A lone tryptophan stands out in the site considered here on the ribonuclease VapC from Haloarchaeobius. The rest of the site mixes nonpolar side chains, glycines and several aspartates. The binder is a helical minibinder of 94 residues.

Target sequence: MTVVVDTDVFLAALVADGEHGEVAREFLNRDEEFATSTLTMLELQAILVDEAGMDAAAVRDACEDIVDGADVYEADMDDFGLAKAMRDGTDRGEELSNNDWTLLAMAADLGADLVTFDERKQAQGAVAPHA

Starting binder sequence: SSIYEQIYSVIDRMLDLIDYIPLRKLLKNIKDLVERLNNGEFTQDVINTLKWTLNVFQNVFEIAVKEGDVAKEYIEDIKKDIKELVELIKELIS

Predicted structure:
């Protein structure tokens, strides 16, 4: 079954020492069809450089490992249309960003769960990573 | 026919009447979630996502009607199908 992995799960697997890091690494070791988006990869790369202080070679190696192990999808105009419709159809939909809604729409189009630690996204059809 | 087959039939009827892509994608997503339940993935996560997606679909339908994105001659037929779908899903997950 395909699952779409959010930025915070990859980030936790790469740099977190606590329970989220352990859960993320166990989840990503499961025999699943992992998918992600170009939006997620761009966000992750920026966080690893700017917040985690990883050097460029280490960031490149981590991102290459993800691209080798997961399908990377680009959003299209139908995904943007669905994202807008889902946001407009959700009470307080503006509390998530347009990029968040695009990722939820891409997951829906794939017939896949969006997996994230973010409780705001879990309230909007995403699910938590389970080991 | 089974409750699953009844749900698929209702969704397929609506897909024959709806050209507006966001509504079609939401219906296909509801169908996929029901398929996961039918295949044994009867978990609270799938149930919660199904409930959420059905609610979003209903809200998006009302907006689409107001914006003229649903063919006027089909609105009442689709409303009947939505009502039937809601009742079938309530029965399924009760």
């Amino acid at each position: 079954m395909t699952v779409v992995v959010d930025t915070d799960v990859f980030l936790a697997a790469l740099v977190a020492d606590g329970e989220h890091g352990e859960v993320a690494r166990e989840f990503l070791n499961r025999d699943e069809e992992f998918a992600t988006s170009t939006l997620t990869m761009l966000e992750l790369q920026a966080i690893l450089v700017d917040e985690a202080g990883m050097d460029a070679a280490a960031v490149r190696d981590a991102c290459e490992d993800i691209v080798d192990g997961a399908d990377v999808y680009e959003a299209d105009m139908d995904d943007f249309g669905l994202a807008k419709a889902m946001r407009d159809g959700t009470d307080r939909g503006e509390e998530l960003s347009n990029n968040d809604w695009t990722l939820l729409a891409m997951a829906a189009d794939l017939g896949a769960d969006l997996v994230t630690f973010d409780e705001r996204k879990q309230a909007q059809g995403a699910v938590a990573p389970h080991a | 026919s089974s409750i699953y087959e009844q749900i698929y039939s209702v969704i397929d009827r609506m897909l024959d009447l709806i050209d507006y892509i966001p509504l079609r994608k939401l219906l296909k997503n509801i169908k996929d979630l029901v398929e996961r339940l039918n295949n044994g993935e009867f978990t609270q996560d799938v149930i919660n996502t199904l409930k959420w997606t059905l609610n979003v679909f209903q809200n998006v339908f009302e907006i689409a009607v107001k914006e003229g994105d649903v063919a006027k001659e089909y609105i009442e037929d689709i409303k009947k199908d939505i009502k039937e779908l809601v009742e079938l899903i309530k029965e399924l997950i009760s």

All structures and effects on binding described here are computed from a model's assessment of the interface, and none is measured.

The binder's second helix runs past target Asp78, Leu82 and Ala108 toward Asp113. Its third helix places Trp52 against target Trp101, Met86, Gln124 and Gly125. Each round makes one change to the current lead, the best binder so far, beginning with the starting design.

The first round changes lysine 25 to alanine. In the second helix, Lys25 lies against target Asp78 and Leu82 and forms a salt bridge with Asp109. The computed verdict is greatly reduced binding. The variant has no reliable placement on the target, probably because alanine supplies neither the positive charge nor the long hydrocarbon stem of lysine.

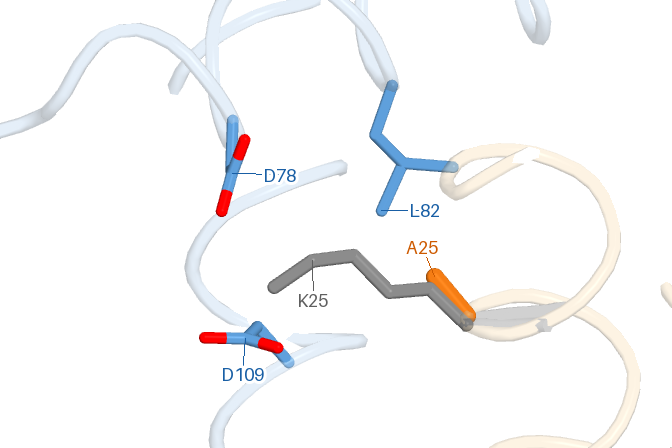
Lysine 25 to alanine, overlaid on the earlier pose, with the old side chain gray, the new one orange, and target Asp78, Leu82 and Asp109 blue. In every panel, a dashed line is a polar contact in that particular model; the text follows the consensus of the predictions, so the two can differ.

Round two changes aspartate 32 to valine, farther along the same helix, where Asp32 only grazes target Gly111. The sequence containing valine is predicted to bind more tightly and becomes the current lead. Val32 rests on Gly111, binder Lys25 now also packs against target Asp109, and binder Thr49 gains a hydrogen bond to the backbone of target Gly125. A compact nonpolar group plausibly covers the glycine better than a carboxylate, which prefers water.

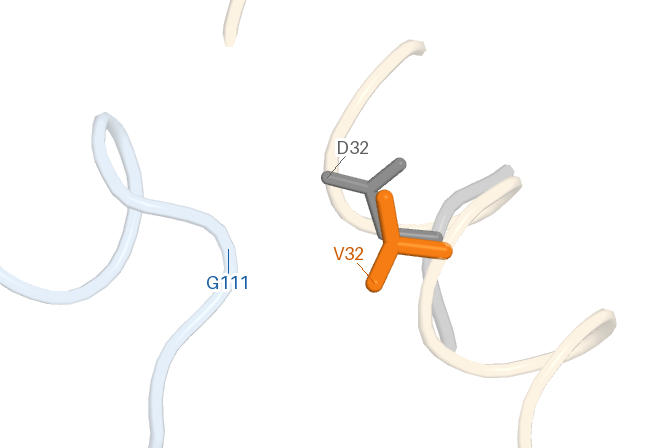
Aspartate 32 to valine, with target Gly111.

Round three changes asparagine 59 to arginine. In the third helix, Asn59 touches target Gly89 and hydrogen-bonds to its backbone. In this variant, modelled recognition of the target is poorer than in the current lead. Arginine still touches Gly89 and adds a salt bridge to target Asp91, but the backbone bond disappears, as does one between binder Asp45 and target His130. The new charge pair apparently does not repay those losses.

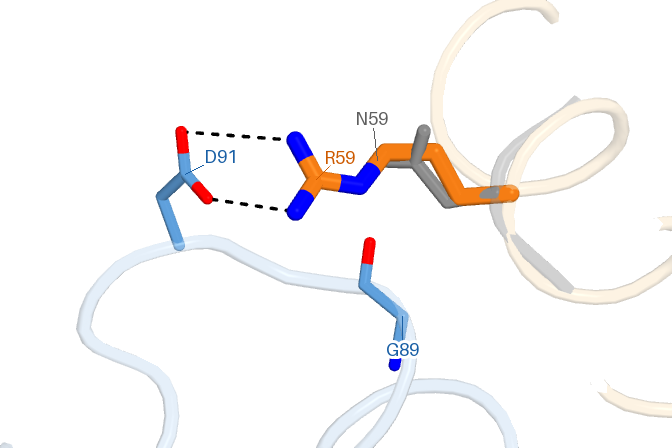
Asparagine 59 to arginine, with target Gly89 and Asp91.

Round four changes asparagine 29 to isoleucine, where the second helix meets target Ala108. Following this change, the binder is expected to bind far more weakly. Ile29 still meets Ala108, but binder Pro22 parts from target Leu82, and binder Asp45 from target Val127. Isoleucine branches close to the backbone, and bulk there may shift the whole binder.

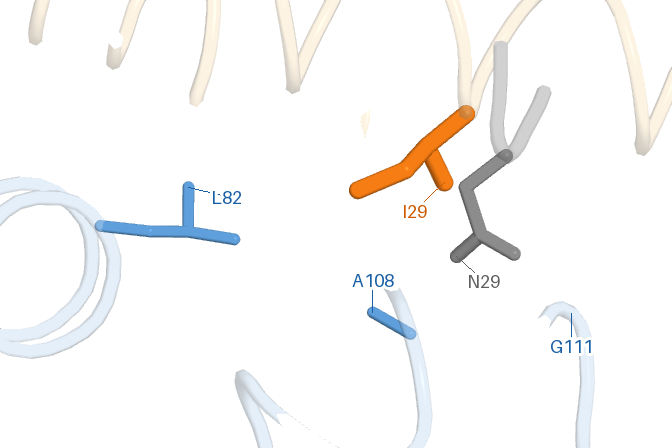
Asparagine 29 to isoleucine, with target Leu82, Ala108 and Gly111.

Round five changes valine 56 to alanine. Val56 sits one turn from binder Trp52, and both press on target Met86. The alanine form is predicted to grip much less tightly. No dependable binding arrangement emerges, suggesting that valine's methyl groups complete an important hydrophobic cluster.

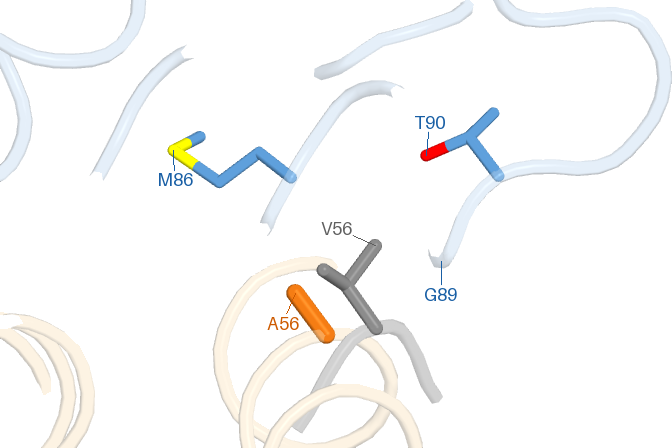
Valine 56 to alanine, with target Met86, Gly89 and Thr90.

Round six changes isoleucine 63 to tryptophan, where the third helix leans on target Asp88. Carrying tryptophan, the binder forms a modelled interaction far weaker than that of the current lead. Its position on the target becomes uncertain, perhaps because the large, rigid ring cannot fit where isoleucine does.

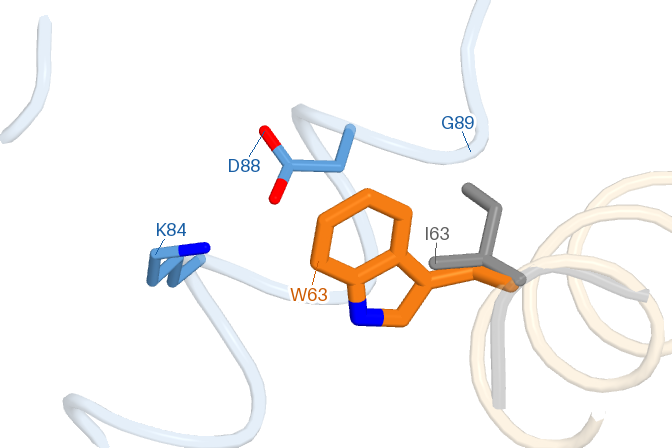
Isoleucine 63 to tryptophan, overlaid on the earlier pose, with target Lys84, Asp88 and Gly89.

Round seven changes valine 32 to alanine, at the contact with target Gly111. The predicted verdict is reduced binding. Ala32 makes no lasting contact, and binder Thr49 loses its bond to target Gly125. Since both alanine and aspartate trail valine, the position seems to need nonpolar bulk as well as the absence of a charge.

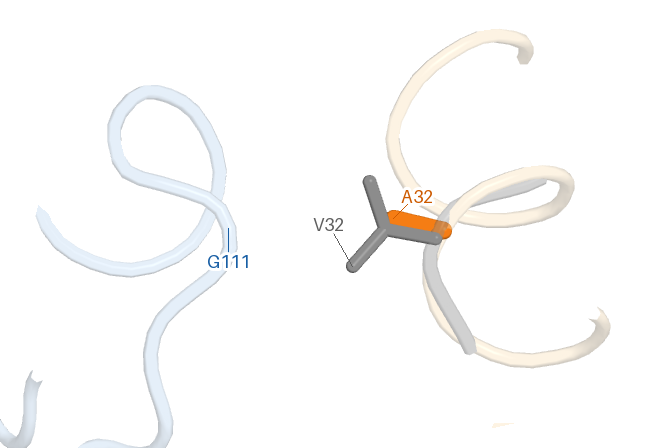
Valine 32 to alanine, with target Gly111.

Round eight changes asparagine 29, which touches target Ala108, to methionine. The sequence containing methionine is computed to bind about as tightly as the current lead, and asparagine stays. Met29 reaches target Gly111 as well as Ala108. Its flexible, unbranched chain seems to fit where isoleucine does not, although the extra reach brings no clear gain.

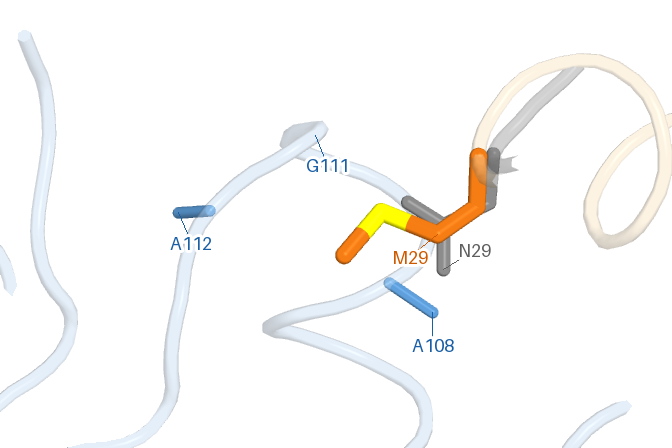
Asparagine 29 to methionine, with target Ala108, Gly111 and Ala112.

Round nine changes leucine 26 to alanine. In the second helix, Leu26 nestles against target Leu82. In the alanine variant, predicted recognition is far poorer, and the binder cannot be placed with confidence. Shortening the side chain probably leaves a gap in the hydrophobic middle of the interface.

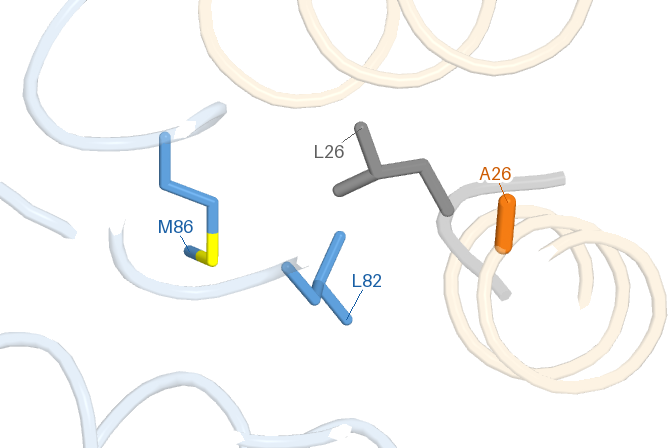
Leucine 26 to alanine, with target Leu82 and Met86.

Round ten changes glutamate 41 to isoleucine. This loop residue touches target Met1 and lies near the like charge of target Asp113. Following the change, the binder is predicted to bind more weakly. Ile41 has no stable partner, and although binder Arg36 gains a hydrogen bond to the backbone of target Gly111, binder Thr49 loses its bond to target Gly125. The lost contacts may outweigh any relief from repulsion.

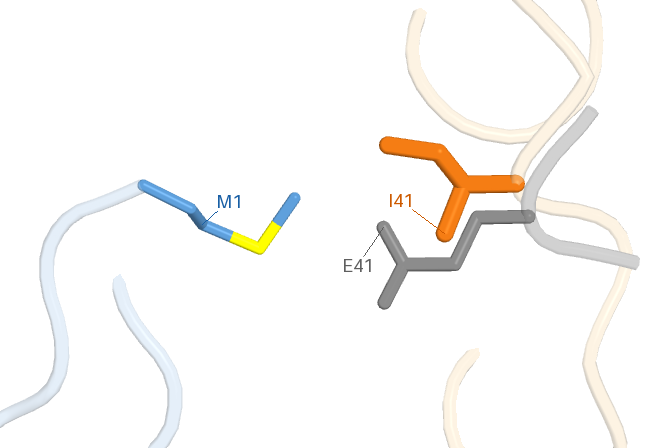
Glutamate 41 to isoleucine, with target Met1.

Round eleven changes arginine 36 to glutamate. From the second helix, Arg36 forms a salt bridge with target Asp113. The glutamate form is expected to grip far less tightly. Glu36 touches target Met1, but the bridge is gone. Binder Thr49 switches its hydrogen bond from target Gly125 to Asp113, and binder Trp52 loses its bond to target Gln124. Reversing the charge opposite an aspartate appears to disturb the neighbouring helix too.

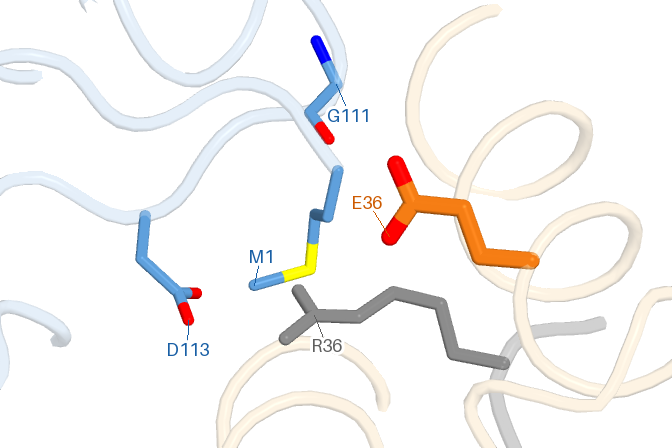
Arginine 36 to glutamate, with target Met1, Gly111 and Asp113.

Round twelve changes aspartate 45 to tyrosine. Early in the third helix, Asp45 contacts target Val127 and hydrogen-bonds to His130. Carrying tyrosine, the binder forms a much weaker computed interaction. Tyr45 keeps the Val127 contact and bonds to target Asp113 and the Gly125 backbone in place of His130, while binder Thr49 and Trp52 both lose their hold on Gly125. The ring seems to win its contacts by displacing its neighbours.

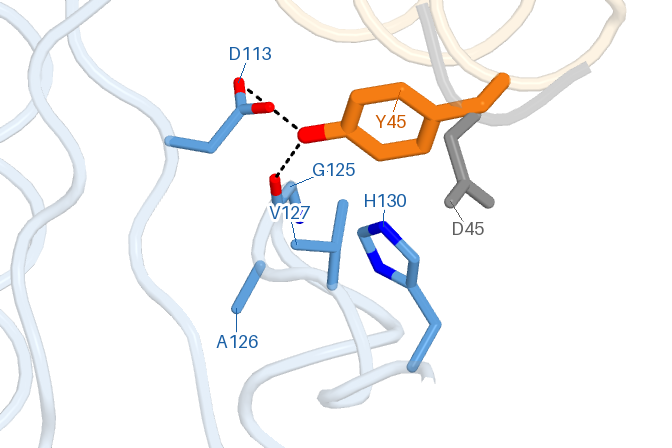
Aspartate 45 to tyrosine, with target Asp113, Gly125, Val127 and His130.

Round thirteen changes isoleucine 21 to leucine, early in the second helix, where it touches target Asp78. The modelled verdict is essentially unchanged binding, so isoleucine stays. Leucine makes the same contact, suggesting that the position of the branch matters little here.

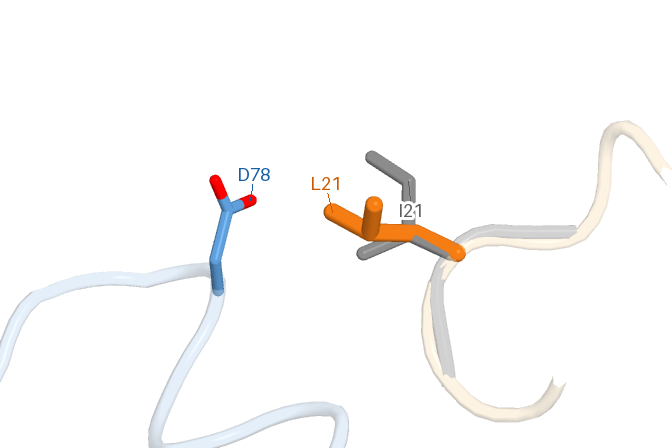
Isoleucine 21 to leucine, with target Asp78.

Round fourteen changes isoleucine 21 to valine, at the same contact with target Asp78. The sequence containing valine is predicted to bind with about the same tightness, and the current lead stands. The shorter chain still reaches Asp78, so this position appears to accept several aliphatic shapes.

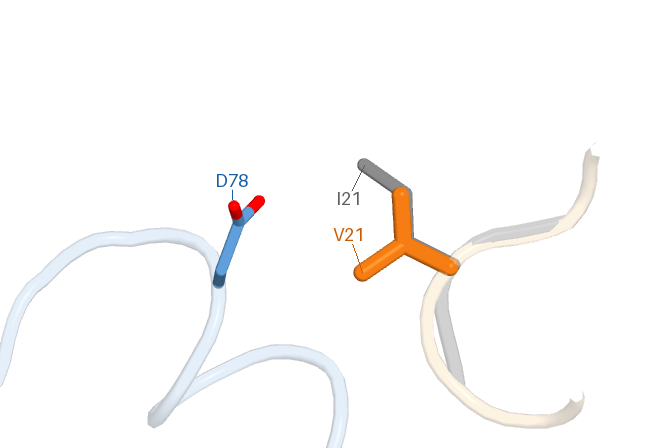
Isoleucine 21 to valine, with target Asp78.

Round fifteen changes asparagine 29, lying against target Ala108, to phenylalanine. In this variant, computed recognition improves, and the current lead now carries both Phe29 and Val32. The ring spans target Ala108 and Gly111. Methionine reaches the same residues without benefit, so shape probably makes the difference: a flat, rigid ring can cover these small residues while avoiding isoleucine's branch near the backbone.

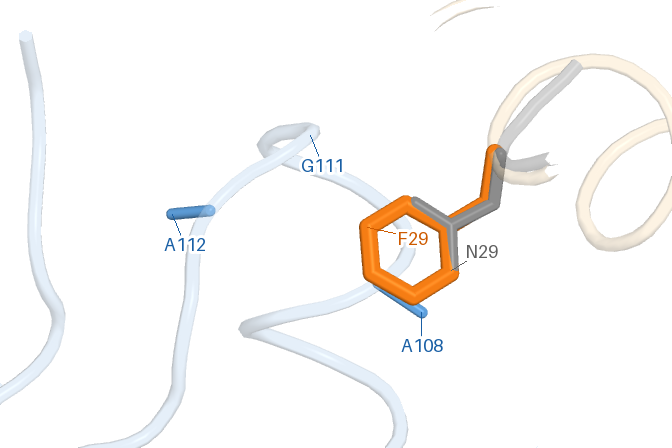
Asparagine 29 to phenylalanine, with target Ala108, Gly111 and Ala112.

Round sixteen changes valine 56 to alanine in the new lead, where Val56 still presses on target Met86. Following this change, the binder is expected to bind far more weakly. Ala56 keeps no consistent contact, although binder Leu26 now touches Met86. Neither that contact nor Phe29 appears able to stand in for the valine.

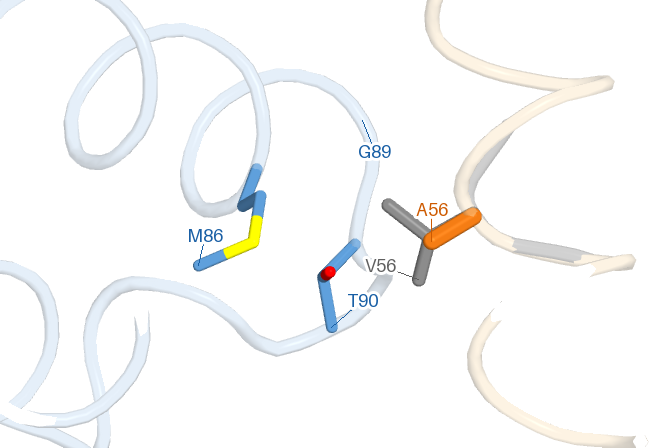
Valine 56 to alanine, with target Met86, Gly89 and Thr90.

Round seventeen changes arginine 36 to lysine. In this lead, Arg36 lies against target Met1 while bridging to Asp113. The lysine form is predicted to grip less tightly. Lys36 only brushes target Met1, Gly111 and Asp113. Keeping the positive charge costs less than reversing it, but the salt bridge seems to need arginine's longer reach and broad guanidinium group.

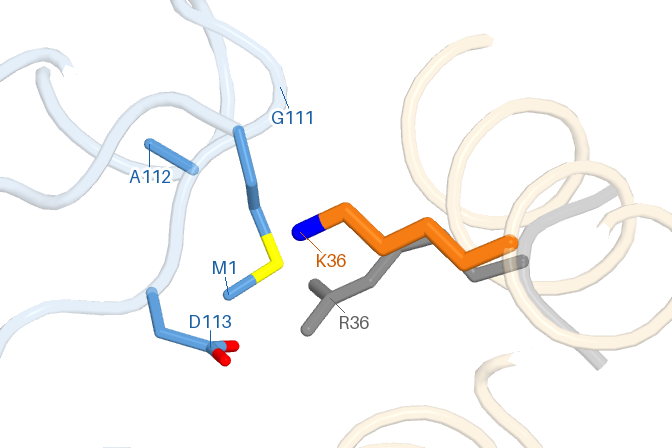
Arginine 36 to lysine, with target Met1, Gly111 and Asp113.

Round eighteen changes lysine 25 to alanine, now alongside Phe29 and Val32. Lys25 lies along target Asp78, Leu82 and Asp109, pairing its charge with the last. Carrying alanine, the binder forms a far weaker modelled interaction. As in the first round, it finds no trustworthy placement, which suggests that added packing along the helix cannot replace this lysine.

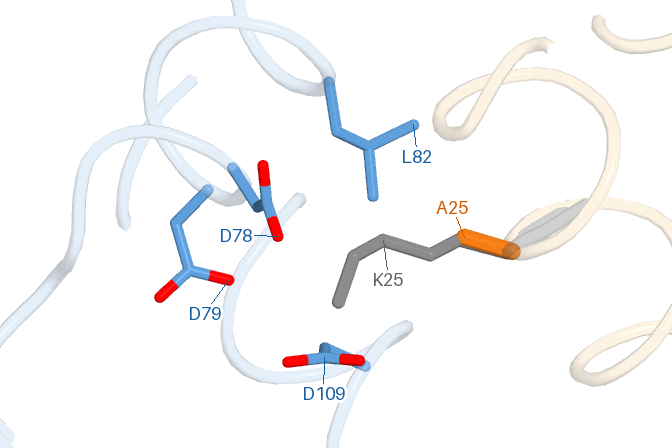
Lysine 25 to alanine, overlaid on the earlier pose, with target Asp78, Asp79, Leu82 and Asp109.

Round nineteen changes threonine 49 to tyrosine. From the third helix, Thr49 hydrogen-bonds to the backbone of target Gly125. The computed verdict is reduced binding. Tyr49 rests on Gly125 without that bond, and binder Trp52 loses contact with the glycine. Binder Glu41 also leaves target Met1, and binder Asp45 loses its bond to target His130. As at position 45, a large ring probably crowds a region suited to short polar groups.

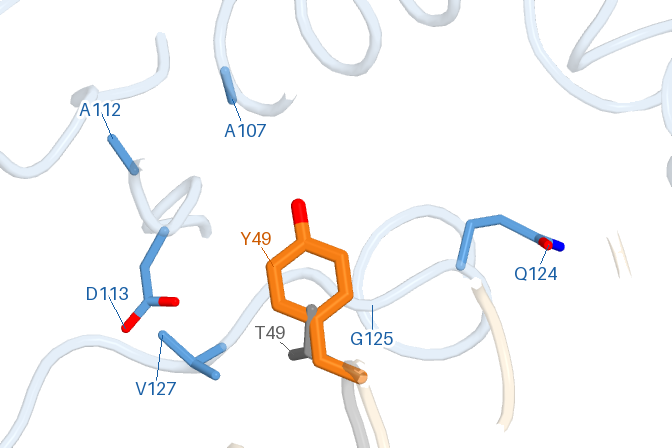
Threonine 49 to tyrosine, with target Asp113, Gln124, Gly125 and Val127.

The best design overall combines aspartate 32 to valine with asparagine 29 to phenylalanine. It is predicted to bind far better than the starting design, and its interface is modelled with confidence.

Final binder sequence: SSIYEQIYSVIDRMLDLIDYIPLRKLLKFIKVLVERLNNGEFTQDVINTLKWTLNVFQNVFEIAVKEGDVAKEYIEDIKKDIKELVELIKELIS

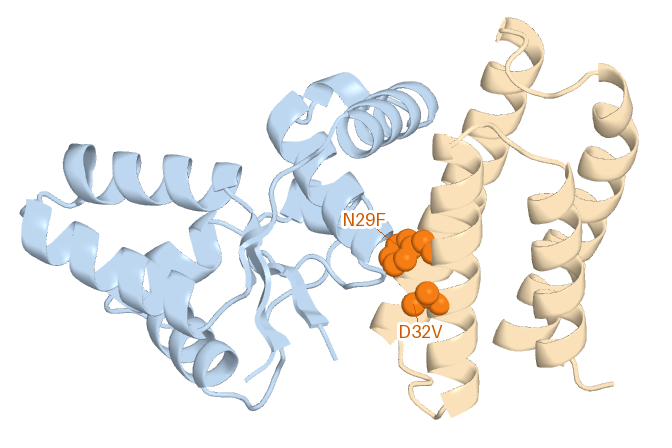
The final complex, with the target pale blue, the binder pale orange, and the changed side chains Phe29 and Val32 as orange spheres.

For this target, the predictions favor a hydrophobic centre supported by well-placed positive charges. Binder Leu26 and Val56 need their nonpolar bulk against target Leu82 and Met86. Binder Trp52 packs beside them, although no change tests it. Lysine at binder position 25 suits target Asp109, and arginine at 36 suits target Asp113 better than lysine does. The predicted gains come from covering target Ala108 and Gly111, with an aromatic ring at binder position 29 and valine at 32. Binder position 21 accepts isoleucine, leucine or valine.

Around this centre, the predictions favor keeping the binder's short hydrogen-bonding residues Asp45, Thr49 and Asn59, and keeping Glu41 despite the nearby like charge. They disfavor alanine at binder positions 25, 26, 32 and 56, isoleucine at 29, a negative charge at 36, and large aromatic side chains at 45, 49 and 63, even where these make new contacts of their own.